Designing a minibinder against an Arcobacteraceae beta-lactamase

Target beta-lactamase: MKKIVLLLLFFITISFSKGVDDGVYALNDKDYKSAFQIFSKYAKYKNSFAEYNLGLMYYEGLWVKKDLKKAIFYFTNSANRGNLEAQNILAFIYYEGNKSLQNYKKALYWYEKASAQEDSIAQYYLAKFYLLGLGVKVNIKKAKDMFEKSCDNGYEKACIERDKLD

Starting binder: DDDAGMSPEDKRFKYKLRLFMLDRKVFKNEKMLVKSKDEKEKAEILEMINFLADKLEDFAKKHGLDEELKEFLEFLNSFLKKVNQ

Folding the sequences together gives this model.
């Protein structure tokens, strides 16, 4: 059960890079030392998938001590390279984080980056920011337009929210 | 317990982040289901969606994330209705 959950969390983030995939196989085998070594190696080569997975290892404390600051460092490097999962996790951290982490303007920045890559879930959250005035002035028209875009890209939750605004 | 020494606020954030990541995985499988044209592949993807939904439900119930669970189930049920049409 724990192994299956860890598998599911990392499986979504699997990169098309063949060498770094060995890090995912190591995670699945609970060989956290090997996973860390592999992701550390490829992070030195600016591989955004490896950087994202290092961020997860520091966040969860796999092989290494939990270190949220290092997790955010690696997520930020990954997100700056266009990694969609890293952009979304950073946005969520800044959106739902505690008082020391919460920063709606930073969350908005990362949701905008992910939305520009046509990420339907990021478009949904971006719409919520405009609807509720989180880090921006309330703009119901833009919120509705962004819910519609997210809905058109297949995110059913956004379809429901769009319809509530009619 | 690895969560020992965490404030209730930090625990809630950690649990919400886990749900967020699970929701993204469910959505990825939903998109794969819509695009699939192989009935055996569709059945396998649907099994994965149901497995992920069960895990999300168990996790949300365990950690008191009832509003997040209700929202997820509304969304999943709407998707499944459309796919069965």
């Amino acid at each position: 059960m724990k192994k299956i959950v860890l598998l599911l969390l990392f499986f979504i983030t699997i990169s098309f890079s063949k060498g770094v995939d060995d890090g995912v196989y190591a995670l699945n085998d609970k060989d956290y030392k090997s996973a860390f070594q592999i992701f550390s190696k490829y992070a030195k080569y600016k591989n955004s998938f490896a950087e994202y997975n290092l961020g997860l290892m520091y966040y969860e404390g796999l092989w290494v001590k939990k270190d949220l600051k290092k997790a955010i460092f690696y997520f930020t490097n990954s997100a700056n390279r266009g990694n969609l999962e890293a952009q979304n996790i950073l946005a969520f951290i800044y959106y739902e984080g505690n008082k020391s982490l919460q920063n709606y303007k930073k969350a908005l920045y990362w949701y905008e980056k992910a939305s520009a890559q046509e990420d339907s879930i990021a478009q949904y959250y971006l719409a919520k920011f405009y609807l509720l005035g989180l880090g921006v002035k309330v703009n119901i028209k833009k919120a509705k337009d962004m819910f519609e875009k997210s809905c058109d890209n297949g995110y059913e939750k956004a379809c429901i929210e769009r319809d509530k605004l009619d | 317990d690895d969560d020992a020494g965490m404030s209730p606020e930090d625990k809630r954030f950690k649990y919400k982040l886990r749900l967020f990541m699970l929701d993204r995985k469910v959505f990825k499988n939903e998109k794969m289901l819509v695009k699939s044209k192989d009935e055996k592949e569709k059945a396998e993807i649907l099994e994965m969606i149901n497995f992920l939904a069960d895990k999300l439900e168990d996790f949300a119930k365990k950690h008191g994330l009832d509003e997040e669970l209700k929202e997820f189930l509304e969304f999943l049920n709407s998707f499944l209705k459309k796919v069965n049409q």

All structures and binding outcomes here are computed predictions, with no measurements behind them.

1. Would tryptophan in place of Phe20, tyrosine in place of Asp23 and valine in place of Phe51 strengthen the binder's grip? Result: No, the predicted grip weakens, and the starting design stays. Binder Trp20 trades target Tyr125 for Ile89, while binder Tyr23 keeps the hydrogen bond to target Tyr155. Binder position 51 has no steady contact either way. The larger rings may fit poorly, but no mutation can be blamed individually.

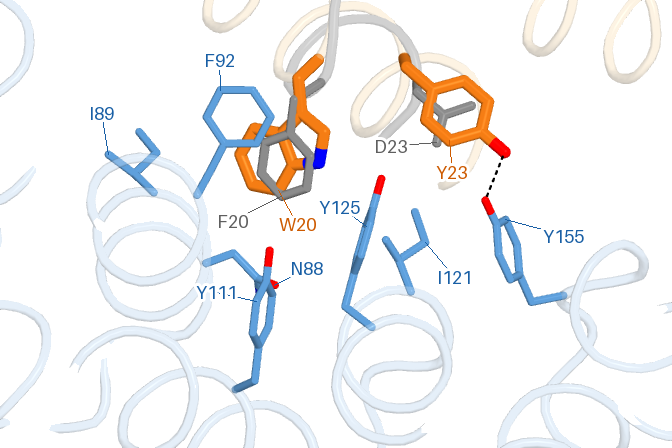
Binder Trp20 and Tyr23 near target Phe92, Tyr125 and Tyr155, with old side chains gray, new ones orange and target residues blue. Here and below, any dashes link polar atoms that lie close in one sampled model; the text counts only contacts that most of the models share.

2. Does aspartate in place of Arg18 push the binder's affinity up or down? Result: Sharply up in the prediction, making this the best design so far. Binder Arg18 forms a salt bridge with target Glu60, whereas Asp18 puts a like charge there and hydrogen-bonds to target Tyr59. The new bond and shorter side chain may outweigh the repulsion.

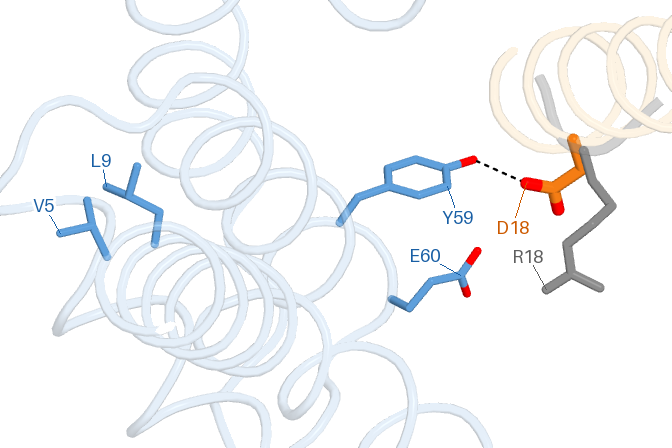
Aspartate in place of binder Arg18, beside target Tyr59 and Glu60.

3. Is a binder with histidine in place of Phe27 and glutamine in place of both Lys31 and Glu71 worse than the best design so far? Result: No, it is predicted to be about equivalent, and is not kept. Binder His27 retains most of the old ring's packing and hydrogen-bonds to target Ser120. Binder Gln31 bonds to the backbone of target Asn153, while Gln71 still only grazes target Lys157. Packing lost elsewhere may offset the added bonds.

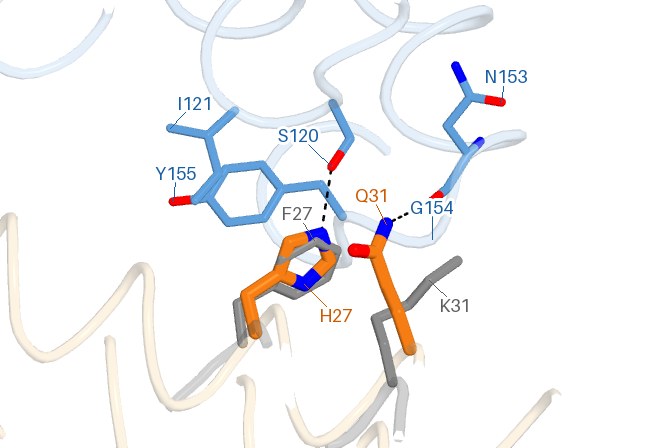
The binder's new His27 and Gln31 near target Ser120, Ile121 and Asn153.

4. Do glutamine in place of Glu9, phenylalanine in place of Leu17 and tryptophan in place of Phe20 leave the binder's affinity intact? Result: No, predicted affinity drops, and the mutations are discarded. Binder position 9 loses target Asn98. Binder Phe17 and Trp20 give up target Ile93 and Ile121 respectively, and binder Asp18 loses its bond to target Tyr59. Extra bulk may disturb the fit along this hydrophobic patch.

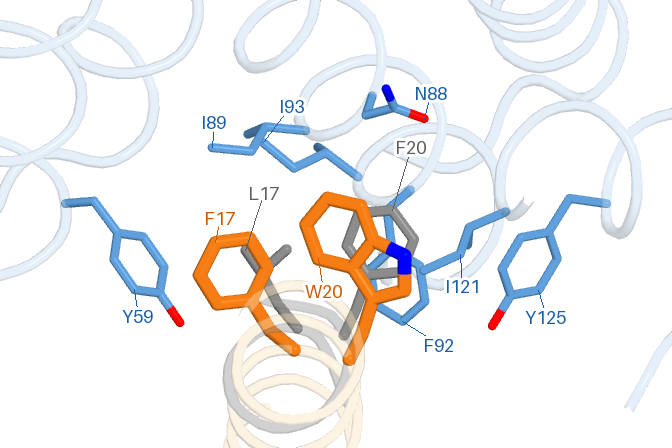
The binder's new Phe17 and Trp20 among target Tyr59, Ile89 and Phe92.

5. Would glutamate in place of binder Lys14 help or hurt the interaction? Result: Hurt, by prediction, so lysine stays. Binder Lys14 sits near the like charge of target Lys66, whereas glutamate forms a salt bridge there and also contacts target Tyr59. These apparently favorable changes do not explain the loss.

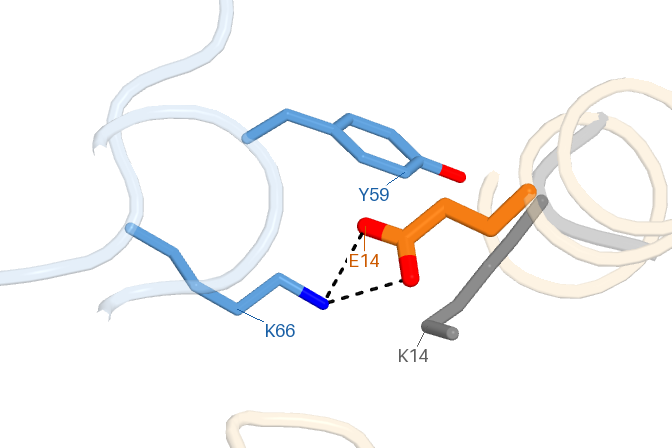
Glutamate in place of binder Lys14, near target Tyr59 and Lys66.

6. Would lysine in place of Asp23, glutamine in place of Arg24 and arginine in place of Glu71 strengthen the binder's grip? Result: No, the modelled grip weakens, and none is kept. Binder Lys23 loses target Tyr155, and binder Arg71 finds no steady partner. Binder Gln24 still hydrogen-bonds to target Asn88 but, being neutral, loses the salt bridges to target Glu85 and Asp119. The binder shifts, possibly for want of these anchors.

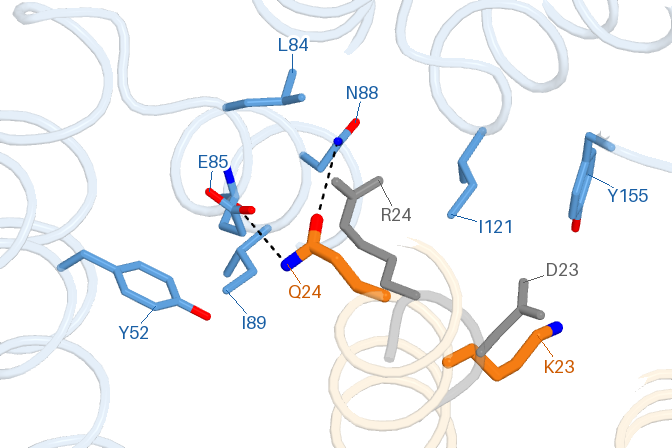
The binder's new Lys23 and Gln24 near target Glu85, Asn88 and Tyr155.

7. Which way do you expect asparagine in place of Phe27 to push the binder's affinity? Result: Neither direction, the prediction suggests, so the best design so far stands. The ring lies against target Ser120, Ile121, Gly154 and Tyr155. The smaller amide keeps Ile121 and hydrogen-bonds to Ser120, perhaps compensating for the lost packing.

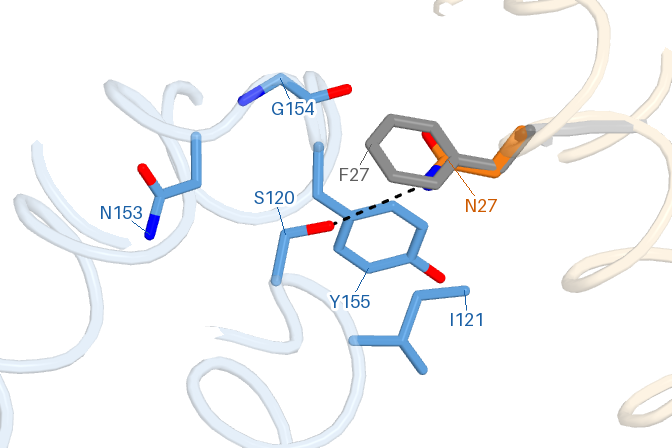
Asparagine in place of binder Phe27, beside target Ser120 and Ile121.

8. Is the variant with alanine in place of binder Phe75 worse at binding? Result: No, it is computed to be about equivalent, and is not adopted. Phenylalanine touches target Glu156, Lys157 and Ile160, while alanine reaches only Glu156. A large ring seems to add little on this mostly charged surface.

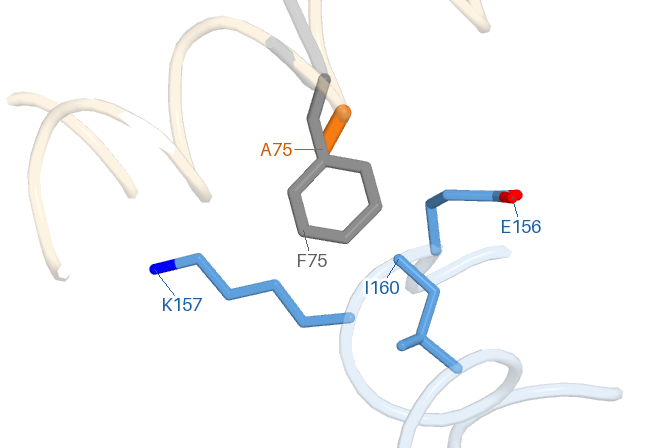
Alanine in place of binder Phe75, facing target Glu156, Lys157 and Ile160.

9. Does threonine in place of Arg24 leave the binder's affinity intact? Result: No, predicted affinity drops steeply, so arginine stays. Threonine still touches target Ile121 but loses the salt bridges to target Glu85 and Asp119 and the hydrogen bond to target Asn88, and the binder shifts. This lone mutation suggests that the acidic site needs arginine's reach and charge.

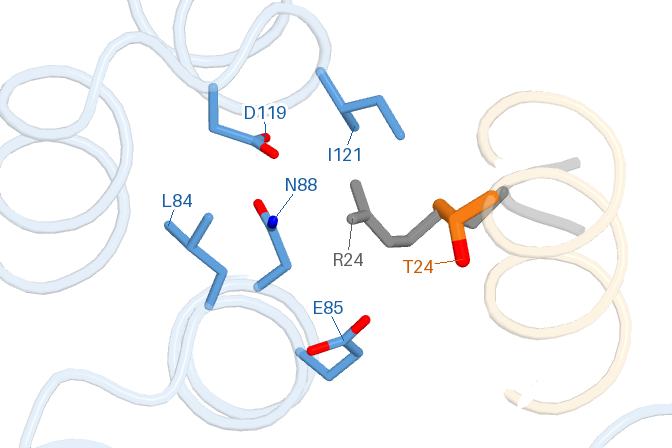
Threonine in place of binder Arg24, near target Glu85, Asn88 and Asp119.

10. Would alanine in place of binder Asp23 help or hurt? Result: It hurts predicted binding, and aspartate remains. Aspartate rests against target Tyr155 and hydrogen-bonds to it, whereas alanine makes no lasting contact. Losing that polar link probably contributes, despite new contacts elsewhere.

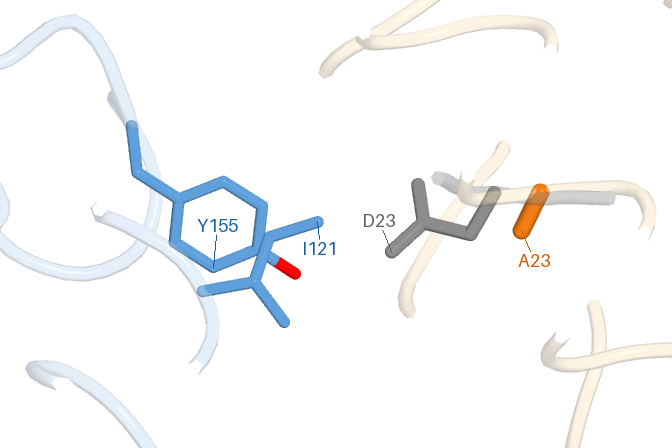
Alanine in place of binder Asp23, near target Ile121 and Tyr155.

11. Would histidine in place of Glu9, asparagine in place of Asp10 and tyrosine in place of Glu71 strengthen the binder's grip? Result: No, the predicted grip is far weaker, and all are dropped. Binder His9 loses target Asn98, although binder Asn10 preserves the hydrogen bond to it. Binder Tyr71 gains packing against target Lys157 and Ile160. The contacts hardly explain so large a loss, though removing negative charges may matter.

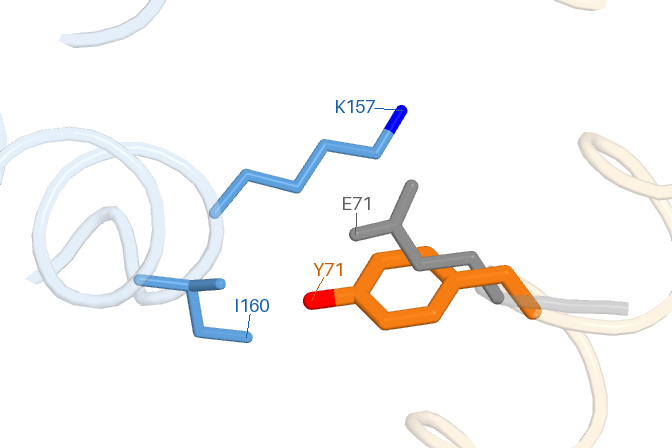
Tyrosine in place of binder Glu71, beside target Lys157 and Ile160.

12. Do tryptophan in place of Phe20 and asparagine in place of both Arg24 and Lys31 push the binder's affinity up or down? Result: Far down in the prediction, and the variant is set aside. It cannot be placed reliably on the target, so its contacts are unknown. Round 9 makes the loss of binder Arg24 and its salt bridges a plausible contributor.

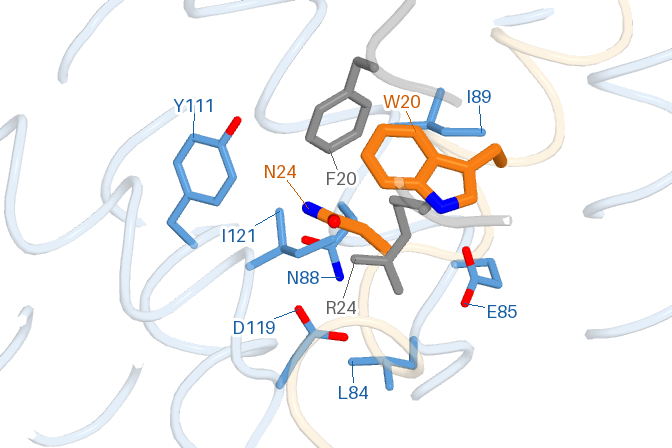
The binder's new Trp20 and Asn24, overlaid on the earlier design's pose, near target Glu85, Asn88 and Asp119.

13. Is a binder with asparagine in place of Phe27, phenylalanine in place of Leu56 and alanine in place of Phe75 worse at binding? Result: No, it is predicted to be far better, and becomes the best design so far. Binder Asn27 hydrogen-bonds to target Ser120 and the Gly154 backbone, where the ring only packs. Binder Ala75 keeps target Glu156 and Lys157 but loses Ile160. Position 56, in the binder's second helix, has no steady target contact before or after. The other two mutations are neutral separately, so Phe56 may act through the binder's fold, or the combination may matter. No round tests Phe56 alone.

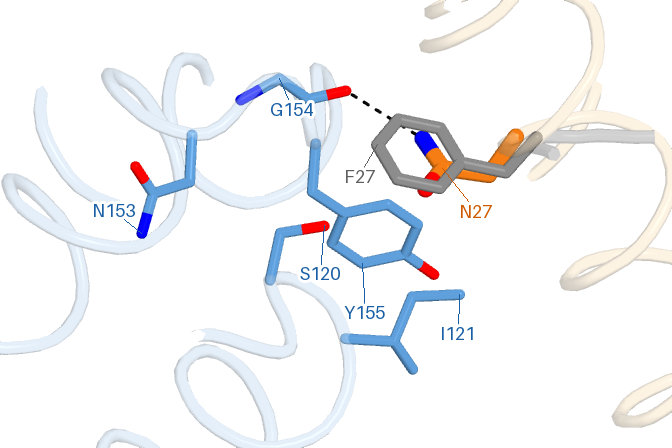
Asparagine in place of binder Phe27, near target Ser120, Gly154 and Tyr155.

14. Does lysine in place of Leu17 leave the binder's affinity intact? Result: No, computed affinity drops, so leucine stays. Leucine nestles among target Tyr59, Phe92 and Ile93. Lysine gains a salt bridge to target Glu60 but trades Ile93 for Ile89, and the binder shifts. A charge probably suits this hydrophobic patch poorly.

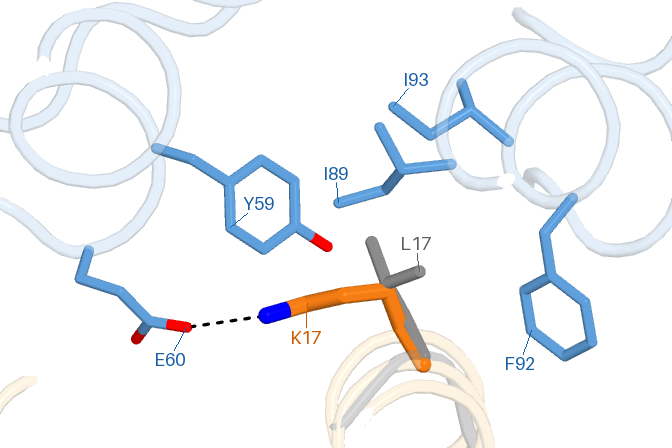
Lysine in place of binder Leu17, among target Tyr59, Glu60 and Phe92.

15. Would tyrosine in place of Lys14 and aspartate in place of both Lys16 and Glu71 help or hurt the binder? Result: They hurt predicted binding badly, and none is kept. Binder Tyr14 reaches target Leu68 but loses lysine's salt bridge to target Glu60. Binder Asp16 turns a salt bridge with target Glu96 into a like-charge pairing, and the shorter binder Asp71 loses the bridge to target Lys157. These lost charge pairs may share the blame.

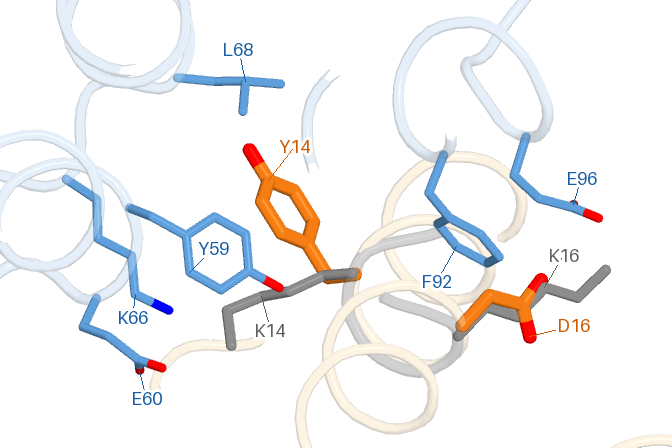
The binder's new Tyr14 and Asp16 near target Glu60, Leu68 and Glu96.

16. Would asparagine in place of Asp2 strengthen the binder's grip? Result: No, predicted binding stays roughly where it is, and aspartate is retained. This binder loop residue goes from a backbone hydrogen bond with target Lys66 to merely brushing target Glu60 and Lys66, which suggests the bond matters little.

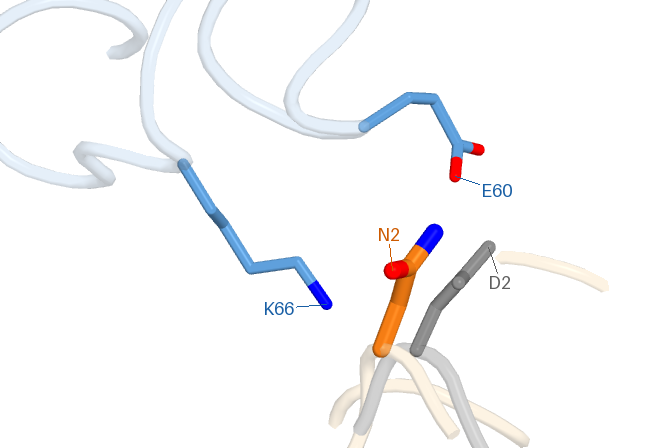
Asparagine in place of binder Asp2, near target Glu60 and Lys66.

The best design overall comes from round 13 and is predicted to bind far better than the start. It carries aspartate in place of Arg18, asparagine in place of Phe27, phenylalanine in place of Leu56 and alanine in place of Phe75.

Final binder: DDDAGMSPEDKRFKYKLDLFMLDRKVNKNEKMLVKSKDEKEKAEILEMINFLADKFEDFAKKHGLDEELKEFLEALNSFLKKVNQ

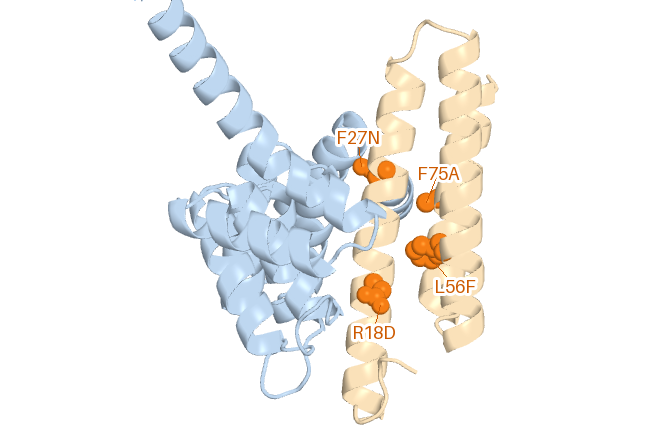
The final complex, with the target pale blue, the binder pale orange and side chains that differ from the start as orange spheres.

The predictions favor a binder whose first helix lays hydrophobic Phe13, Leu17, Phe20 and Met21 across target Tyr59, Ile89, Phe92 and Ile93. Around that core, they favor binder Arg24 reaching target Glu85 and Asp119, binder Asp18 and Asp23 bonding to target Tyr59 and Tyr155, and probably binder Lys16 and Glu71 pairing with target Glu96 and Lys157. Binder position 27 accepts a ring or a small hydrogen-bonding side chain and position 75 needs no bulk, with Asn27 and Ala75 faring best alongside Phe56.

In the binder, the predictions discourage a neutral residue at 24, lysine at 17, arginine at 18, alanine at 23 and glutamate at 14. Tryptophan at 20 appears only in losing variants, though never alone. A new salt bridge is not enough to recommend a mutation, since those at binder positions 14 and 17 both come with weaker predicted binding.